# Mutating an antibody Fv against peptidyl-prolyl cis-trans isomerase C

## The starting design

The starting design is an antibody Fv that sits on peptidyl-prolyl cis-trans isomerase C using loops from both its heavy chain (HC) and light chain (LC). All structures and changes in binding described here are computed, not measured.

Target sequence: MSQISAQHILVDHEYEITDLLKKIEEGKTFEELARDYSNCPSGKDGGSLGSFGKGMMVKPFEQAAFALKVGEVSGAVRTQFGYHLIKRTA

Starting design: VH: EVQLVQSGAEVKKPGSSVKVSCKASGGTSNSPISSWVRQAPGQGLEWMGGIDRLFLSKNYAQKFQGRVTITADESTSTAYMELSSLRSEDTAVYYCARLYRGRRGVIIWGQGTLVTVSS VL: NFMLTQPHSVSESPGKTVTISCTRSSGSIGSDYIYWYQQRPGSAPTTVIYRDNKRPSGVPDRFSGSIDSSSNSASLTISGLKTEDEADYYCQSDDRSTYTWVFGGGTKLTVL

The two are predicted to dock like this:
Amino acid sequence: MSQISAQHILVDHEYEITDLLKKIEEGKTFEELARDYSNCPSGKDGGSLGSFGKGMMVKPFEQAAFALKVGEVSGAVRTQFGYHLIKRTA
Amino acid sequence: EVQLVQSGAEVKKPGSSVKVSCKASGGTSNSPISSWVRQAPGQGLEWMGGIDRLFLSKNYAQKFQGRVTITADESTSTAYMELSSLRSEDTAVYYCARLYRGRRGVIIWGQGTLVTVSS
Amino acid sequence: NFMLTQPHSVSESPGKTVTISCTRSSGSIGSDYIYWYQQRPGSAPTTVIYRDNKRPSGVPDRFSGSIDSSSNSASLTISGLKTEDEADYYCQSDDRSTYTWVFGGGTKLTVL
Repeated sequence: MSQISAQHILVDHEYEITDLLKKIEEGKTFEELARDYSNCPSGKDGGSLGSFGKGMMVKPFEQAAFALKVGEVSGAVRTQFGYHLIKRTA
Repeated sequence: EVQLVQSGAEVKKPGSSVKVSCKASGGTSNSPISSWVRQAPGQGLEWMGGIDRLFLSKNYAQKFQGRVTITADESTSTAYMELSSLRSEDTAVYYCARLYRGRRGVIIWGQGTLVTVSS
Repeated sequence: NFMLTQPHSVSESPGKTVTISCTRSSGSIGSDYIYWYQQRPGSAPTTVIYRDNKRPSGVPDRFSGSIDSSSNSASLTISGLKTEDEADYYCQSDDRSTYTWVFGGGTKLTVL
């Protein structure tokens, strides 16, 4: 049984993901960026989604999240809801 | 911009079911999170349940567990709430509410659907 | 699983300032976003504050929201009161531990 833990930030436009990645390189934490920029309520908790297995999330999100190593941050991940930046935490 | 348009008022007998629709139109309507809320005459807002489409999950208030079913049709941008075993206490205005994404993450509301349960 | 408690009613004169409180019964008020809705008689609710302190486009800047950790409460403040502000006001929060929404009981604002 394969479960992972992740955080995410949901924004409207792909360029916003590029901007977020630049802010991370400049020393901003994923958690403060989630609080500041995410359109989802999970942003209040640093973007935390808890743990999930396959079949529990929409497919594009699942595929990207399960491809990450622990601690890794994705590029822009498109879903029907917009663009996600994903960080795997476990 | 994004509007939530609900189905029309209904009059129902006790013991029957009602299914209310909520269609999103205009603007960017793809929201992962939506809810159903009711308001009995002279009373406050009461959450019934909702869908998180990113998590492919549904959650219902304990009070309605077993009587309410919330579904969505992605192809028509329409959500549905069905409440079964209706009682007179279920007379209320039923609202859909949606987290409208965009730069604001605001909650937008449908116009409401009056359901009257009388014998 | 927590409750949000609001005063049943408040009143104030045109041009003055009113504050409506929303107190969380357990857990921190800062754990989850607070939303505020205005509902005029016979109408659907509309959002006046989202994500604790943000205004949707079209909501006047005389509406503001705040969080107070020490009293474990949120507040909606309406300055420069107008007669059109007379409505019911609800606070709401996500309860992310149970994946539910929690509403306050509502506050009737009368503008005298």

Numbering runs sequentially along each chain, without an antibody scheme. Binder residues carry HC or LC, and the rest belong to the target.

CDR-H2 supplies the main hydrophobic contact. HC Leu54 nestles among target Met57, Phe61, Phe81 and His84 and forms a backbone hydrogen bond with Val58, flanked by HC Phe55 and HC Leu56. Target Phe81 also meets HC Pro32, HC Arg53 and HC Arg101, while Pro41 lies against HC Ile33, HC Leu99 and LC Tyr33. The light chain adds polar contacts around target Lys44 and Asp45.

Each step is compared with its parent, the best design so far.

## Step 1: HC Ser31Leu + HC Pro32Ile + LC Arg96Asn

All told, the HC Ser31Leu + HC Pro32Ile + LC Arg96Asn variant is predicted to bind more weakly. In CDR-L3, LC Arg96 rests on target Ser42, forms a salt bridge with Asp45 and hydrogen-bonds to the Ser48 backbone. The shorter, neutral asparagine trades these for packing and a hydrogen bond at Pro41.

In CDR-H1, HC Leu31 only grazes Phe81, as serine does, and HC Ile32 adds contact with Leu10. Elsewhere, HC Leu54 loses Met57 and LC Gly30 loses its hydrogen bond to Lys44. Removing the arginine is a plausible cost, but this step does not isolate it. The parent stays.

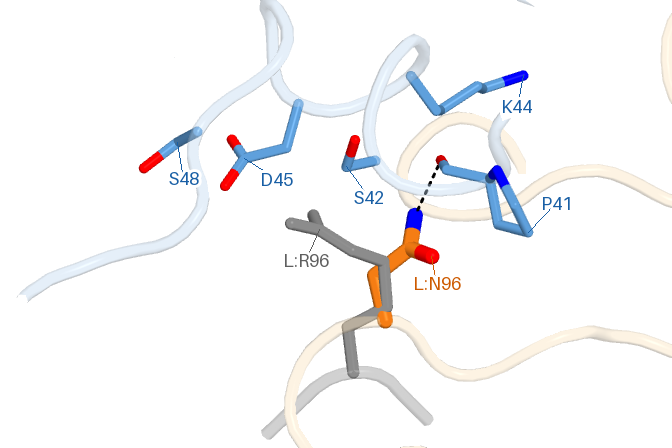
LC Arg96Asn, with the old side chain in gray, the new one in orange, and target Pro41, Ser42, Lys44, Asp45 and Ser48 in blue. The close-ups each come from a single predicted structure, whose polar contacts are dashed; only those that persist from model to model count as bonds in the text.

## Step 2: LC Arg96Glu

Swap in LC Arg96Glu and the Fv ends up a weaker binder in the prediction. The glutamate cannot be placed reliably, so its contacts are unknown. An acid cannot replace arginine's salt bridge to target Asp45 and may be repelled there. The mutation is dropped.

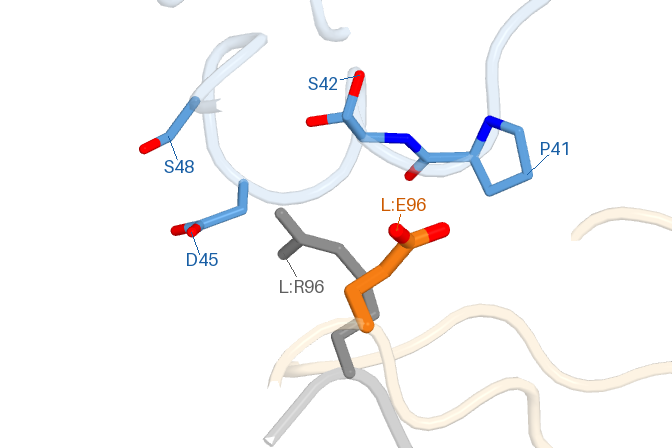
LC Arg96Glu with target Pro41, Ser42, Asp45 and Ser48.

## Step 3: HC Asn30Ser + LC Arg96Phe

HC Asn30Ser + LC Arg96Phe versus the parent in predicted binding: a large advantage to the parent. HC Asn30, in CDR-H1, hydrogen-bonds to the target Gln80 backbone, and neither new residue has a dependable modelled position. Phenylalanine lacks arginine's charge, flexibility and hydrogen-bond donors, which may suit the surface near Ser42 poorly, though the serine could share the blame. Neither is kept.

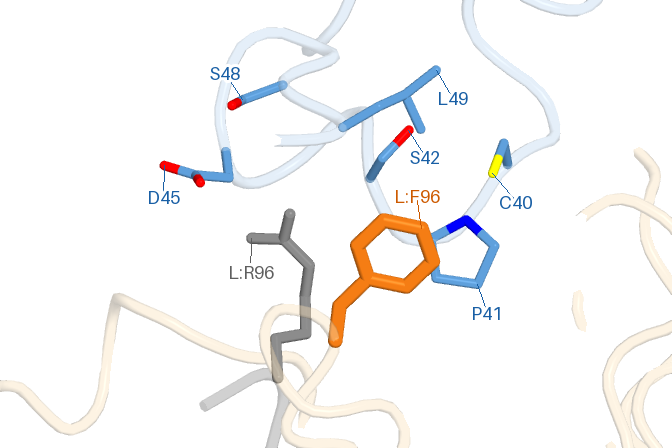
LC Arg96Phe with target Pro41, Ser42, Asp45, Ser48 and their neighbours.

## Step 4: HC Leu54Glu + LC Tyr33Phe + LC Arg51Leu

Overall, the HC Leu54Glu + LC Tyr33Phe + LC Arg51Leu variant is expected to bind far more weakly. Its geometry is uncertain, leaving only the parent's contacts to reason from. Glutamate at HC 54 would bring a charge among target Met57, Phe61 and Phe81, where burial is probably costly. LC Tyr33, lying against Pro41 and Lys44 from CDR-L1, loses its hydroxyl. In CDR-L2, a leucine side chain cannot reproduce the hydrogen bond from LC Arg51 to the Arg35 backbone. These effects cannot be separated, and the parent stays.

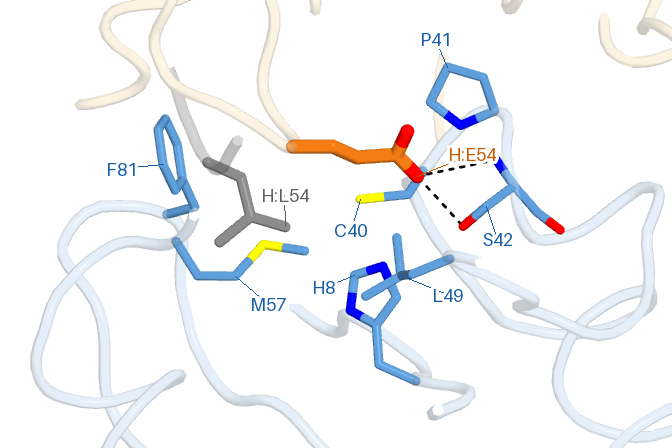
HC Leu54Glu with target residues including Leu49, Met57 and Phe81.

## Step 5: HC Pro32Ser + HC Leu54Ile + HC Leu56Val

Swap in HC Pro32Ser + HC Leu54Ile + HC Leu56Val and modelled binding ends up weaker. In the parent, HC Pro32 leans on target Phe81, HC Leu54 fills the adjoining hydrophobic patch, and HC Leu56 covers Met56, Met57 and Val58. None of the replacements is placed with certainty. Isoleucine and valine branch close to the backbone and may fit less well than leucine, while serine gives up proline's rigid, nonpolar ring. The set is dropped.

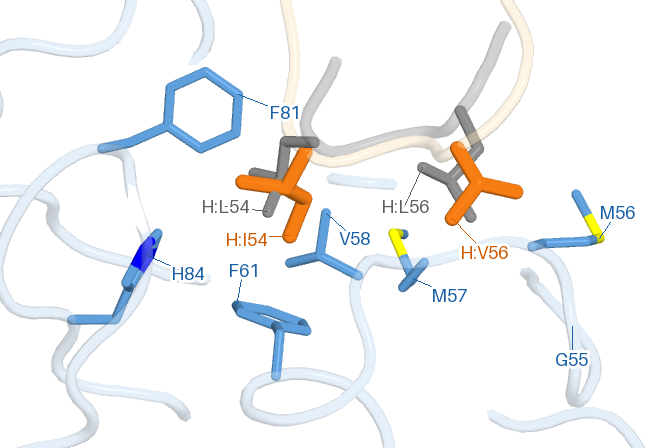
HC Leu54Ile + HC Leu56Val with target Gly55 through Val58, Phe61, Phe81 and His84.

## Step 6: HC Leu54Ile + LC Tyr33Lys

HC Leu54Ile + LC Tyr33Lys versus the parent in computed binding: the parent leads by a wide margin. The new contacts are unresolved. Lysine removes the aromatic ring that lies on target Pro41 and could put a positive charge beside Lys44. Isoleucine at HC 54 again appears in a losing variant, but without being tested alone. Neither is carried forward.

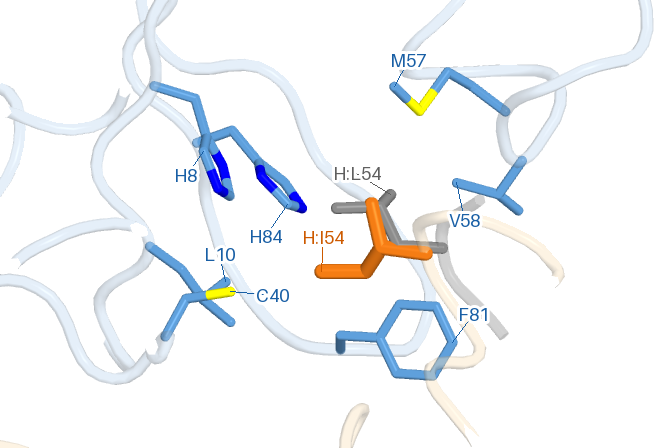
HC Leu54Ile with target residues including Met57, Val58, Phe81 and His84.

## Step 7: HC Arg103Tyr

All told, the HC Arg103Tyr variant is predicted to bind about as well as the parent. Neither side chain at this CDR-H3 position keeps a lasting contact with the target, which probably explains the tolerance. The hydrogen bond from LC Gly30 to Lys44 disappears without evident cost. The parent stays.

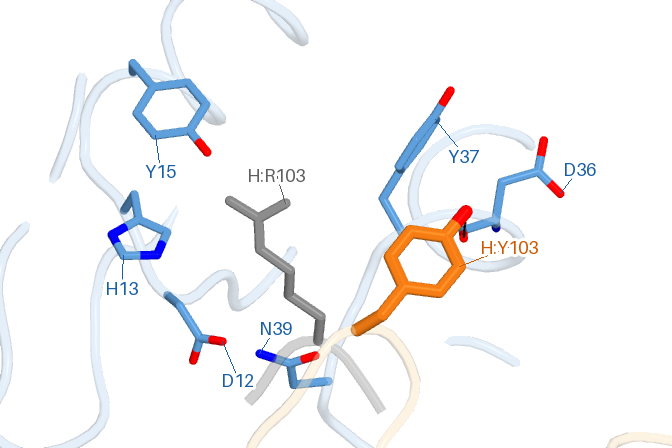
HC Arg103Tyr with target residues including Asp12, Tyr15, Asp36 and Asn39.

## Step 8: LC Arg51Ser + LC Asp52Ile

Swap in LC Arg51Ser + LC Asp52Ile and the Fv is expected to bind much like the parent. CDR-L2 gives up its hydrogen bond to the target Arg35 backbone and its salt bridge with Lys44, with no steady contact in return. HC Leu54 also loses Met57, and HC Arg101 loses Phe81. The contacts do not explain why this costs so little, but the CDR-L2 bonds appear dispensable. The parent is retained.

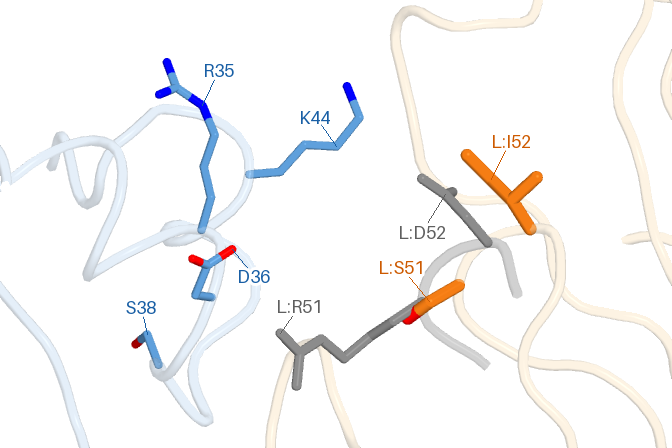
LC Arg51Ser + LC Asp52Ile with target Arg35, Asp36, Ser38 and Lys44.

## Step 9: HC Arg101Thr

HC Arg101Thr versus the parent in predicted binding: advantage to the variant. This CDR-H3 arginine touches target Leu10, Asn39 and Phe81, pairs with Asp12 and hydrogen-bonds to the Phe81 backbone. Threonine keeps only the Leu10 and Asn39 packing, and gains a hydrogen bond from its own backbone to Asn39. A compact side chain may let the loop settle better, outweighing the lost salt bridge. This variant becomes the parent.

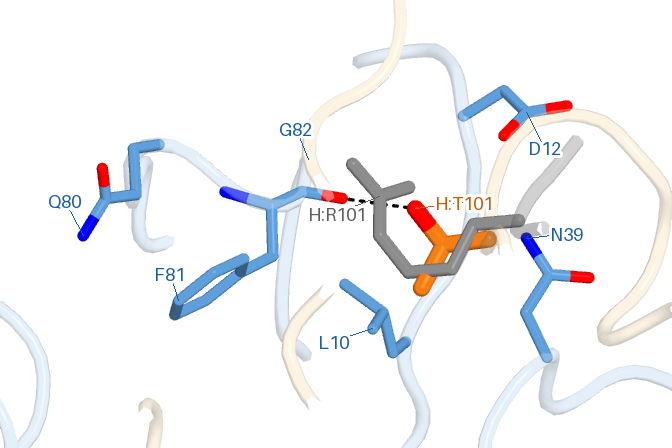
HC Arg101Thr with target Leu10, Asp12, Asn39 and Gln80 through Gly82.

## Step 10: HC Asn30Ser + HC Arg104Thr

On balance, the HC Asn30Ser + HC Arg104Thr variant is computed to bind more weakly. In the current parent, HC Asn30 merely brushes target Gln80 and Phe81, whereas serine makes a backbone hydrogen bond with Gln80 and rests on Phe81. In CDR-H3, HC Arg104 hydrogen-bonds to the Asp36 backbone, whereas threonine just skims Asn39. The loss at HC 104 may outweigh the added contacts at HC 30, though neither is isolated. Both mutations are dropped.

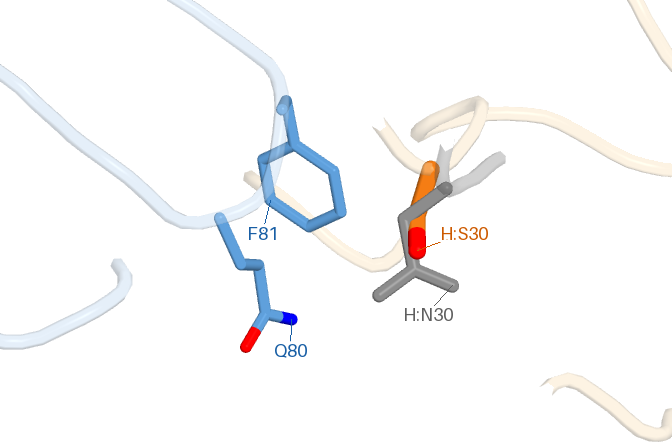
HC Asn30Ser with target Gln80 and Phe81.

## Step 11: HC Arg53Lys

Swap in HC Arg53Lys and predicted binding ends up about the same. Both CDR-H2 side chains lie against target Phe81, suggesting that either long, flexible, basic residue serves. The parent keeps its arginine.

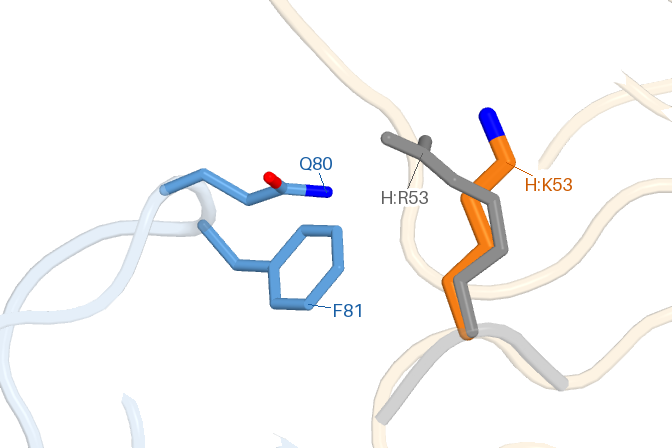
HC Arg53Lys with target Gln80 and Phe81.

## Step 12: HC Arg53Trp + HC Leu56Ile

HC Arg53Trp + HC Leu56Ile versus the parent in modelled binding: advantage to the parent. Tryptophan still meets target Phe81, and isoleucine still covers Met56, Met57 and Val58, so the contacts leave the decline unexplained. Added bulk or lost charge at HC 53 could matter, as could branching at HC 56. Neither is kept.

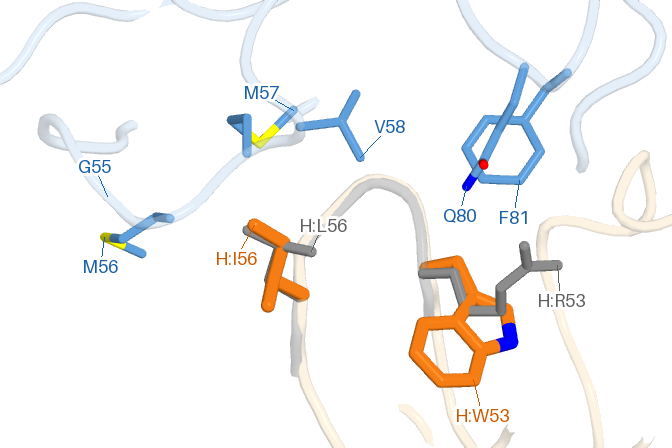
HC Arg53Trp + HC Leu56Ile with target Gly55 through Val58, Gln80 and Phe81.

## Step 13: HC Asn30Arg + HC Tyr100Asp

All told, the HC Asn30Arg + HC Tyr100Asp variant is predicted to bind more strongly. Where asparagine hardly reaches the target, HC Arg30 lies along Phe81 and forms a salt bridge with Asp12, the former partner of HC Arg101. In CDR-H3, HC 100 has no persistent contact before or after, but HC Arg104 gains a salt bridge with Glu16. Better pairing with these target acids plausibly explains the gain, and the aspartate may help indirectly. Both mutations enter the parent.

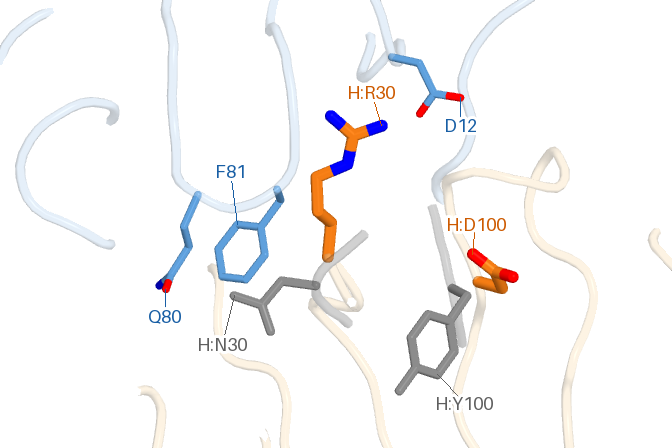
HC Asn30Arg + HC Tyr100Asp with target Asp12, Gln80 and Phe81.

## Step 14: LC Arg96Tyr

Swap in LC Arg96Tyr and the Fv ends up a far weaker binder in the prediction. Tyrosine preserves the packing that arginine now makes against target Pro41 and Ser42, but loses the bonds to Asp45 and Ser48. The bridge from HC Arg104 to Glu16 also goes. Together with step 3, this suggests that a rigid, neutral ring is a poor substitute for a flexible cation here. The parent stays.

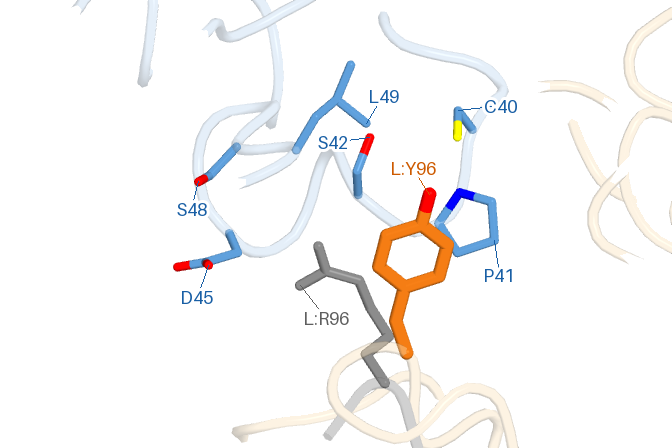
LC Arg96Tyr with target Cys40 through Ser42, Asp45, Ser48 and Leu49.

## Step 15: HC Ser31Glu + HC Pro32Phe + HC Arg53Lys

HC Ser31Glu + HC Pro32Phe + HC Arg53Lys versus the parent in computed binding: advantage to the variant. Proline meets only target Phe81, while HC Phe32 spans Leu10, Cys40, Pro41 and Phe81. HC Glu31 remains at the fringe of Phe81, and HC Lys53 keeps arginine's contact with it. The ring's broader nonpolar coverage is the likeliest explanation, since the lysine alone is neutral in step 11, but no variant isolates it.

Elsewhere, HC Arg30 gains a hydrogen bond to the Asp12 backbone, HC Leu54 exchanges His84 for Leu49, and HC Ile33 leaves Pro41. LC Arg96 loses its salt bridge with Asp45, so that bond alone may not explain the preference for arginine. All three mutations are kept.

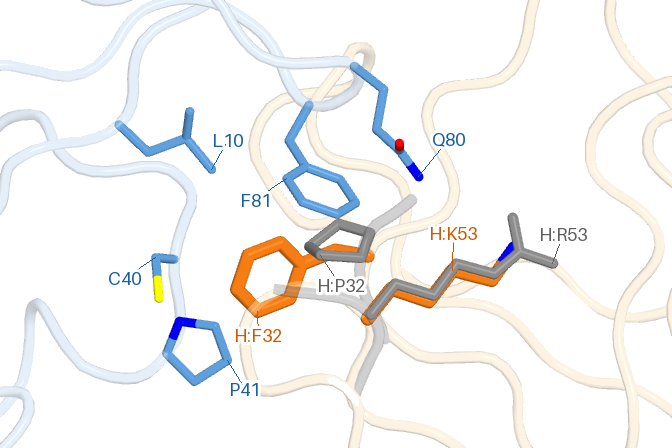
HC Pro32Phe + HC Arg53Lys with target Leu10, Cys40, Pro41, Gln80 and Phe81.

## The final design

The best design carries HC Asn30Arg + HC Ser31Glu + HC Pro32Phe + HC Arg53Lys + HC Tyr100Asp + HC Arg101Thr, with the light chain unchanged. It is predicted to bind far more strongly than the start, and its interface is modelled with confidence.

Final design: VH: EVQLVQSGAEVKKPGSSVKVSCKASGGTSREFISSWVRQAPGQGLEWMGGIDKLFLSKNYAQKFQGRVTITADESTSTAYMELSSLRSEDTAVYYCARLDTGRRGVIIWGQGTLVTVSS VL: NFMLTQPHSVSESPGKTVTISCTRSSGSIGSDYIYWYQQRPGSAPTTVIYRDNKRPSGVPDRFSGSIDSSSNSASLTISGLKTEDEADYYCQSDDRSTYTWVFGGGTKLTVL

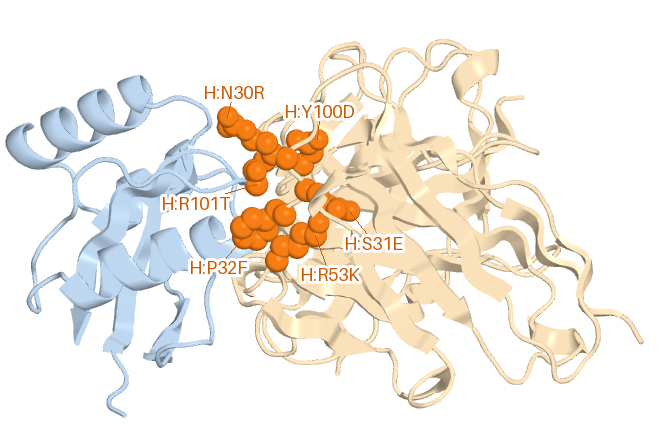
The whole final complex, with the target in pale blue, the binder in pale orange and the side chains that differ from the start as orange spheres.

## What this target wants from a binder

The predictions favor broad nonpolar coverage. HC Leu54, HC Phe55 and HC Leu56 together cover target Leu49, Met57, Val58, Phe61 and Phe81, while an aromatic ring at HC 32 reaches from Phe81 to Leu10 and Pro41. HC Leu99 and LC Tyr33 also hold Pro41, and either arginine or lysine serves at HC 53.

Around that core, they favor a compact threonine at HC 101 beside Asn39, and arginine at LC 96, where every variant with a replacement fares worse. Single mutations support both choices. Arginine at HC 30, introduced together with HC Asp100, pairs with Asp12 and appears useful despite the like charge of nearby Arg78. HC 103, LC 51 and LC 52 tolerate the changes tried.

The predictions argue most directly against an aromatic or acidic residue at LC 96. On the less certain evidence of combined mutations, they also disfavor an acid at HC 54, beta-branched residues at HC 54 or HC 56, tryptophan at HC 53, lysine at LC 33 and threonine in place of HC Arg104.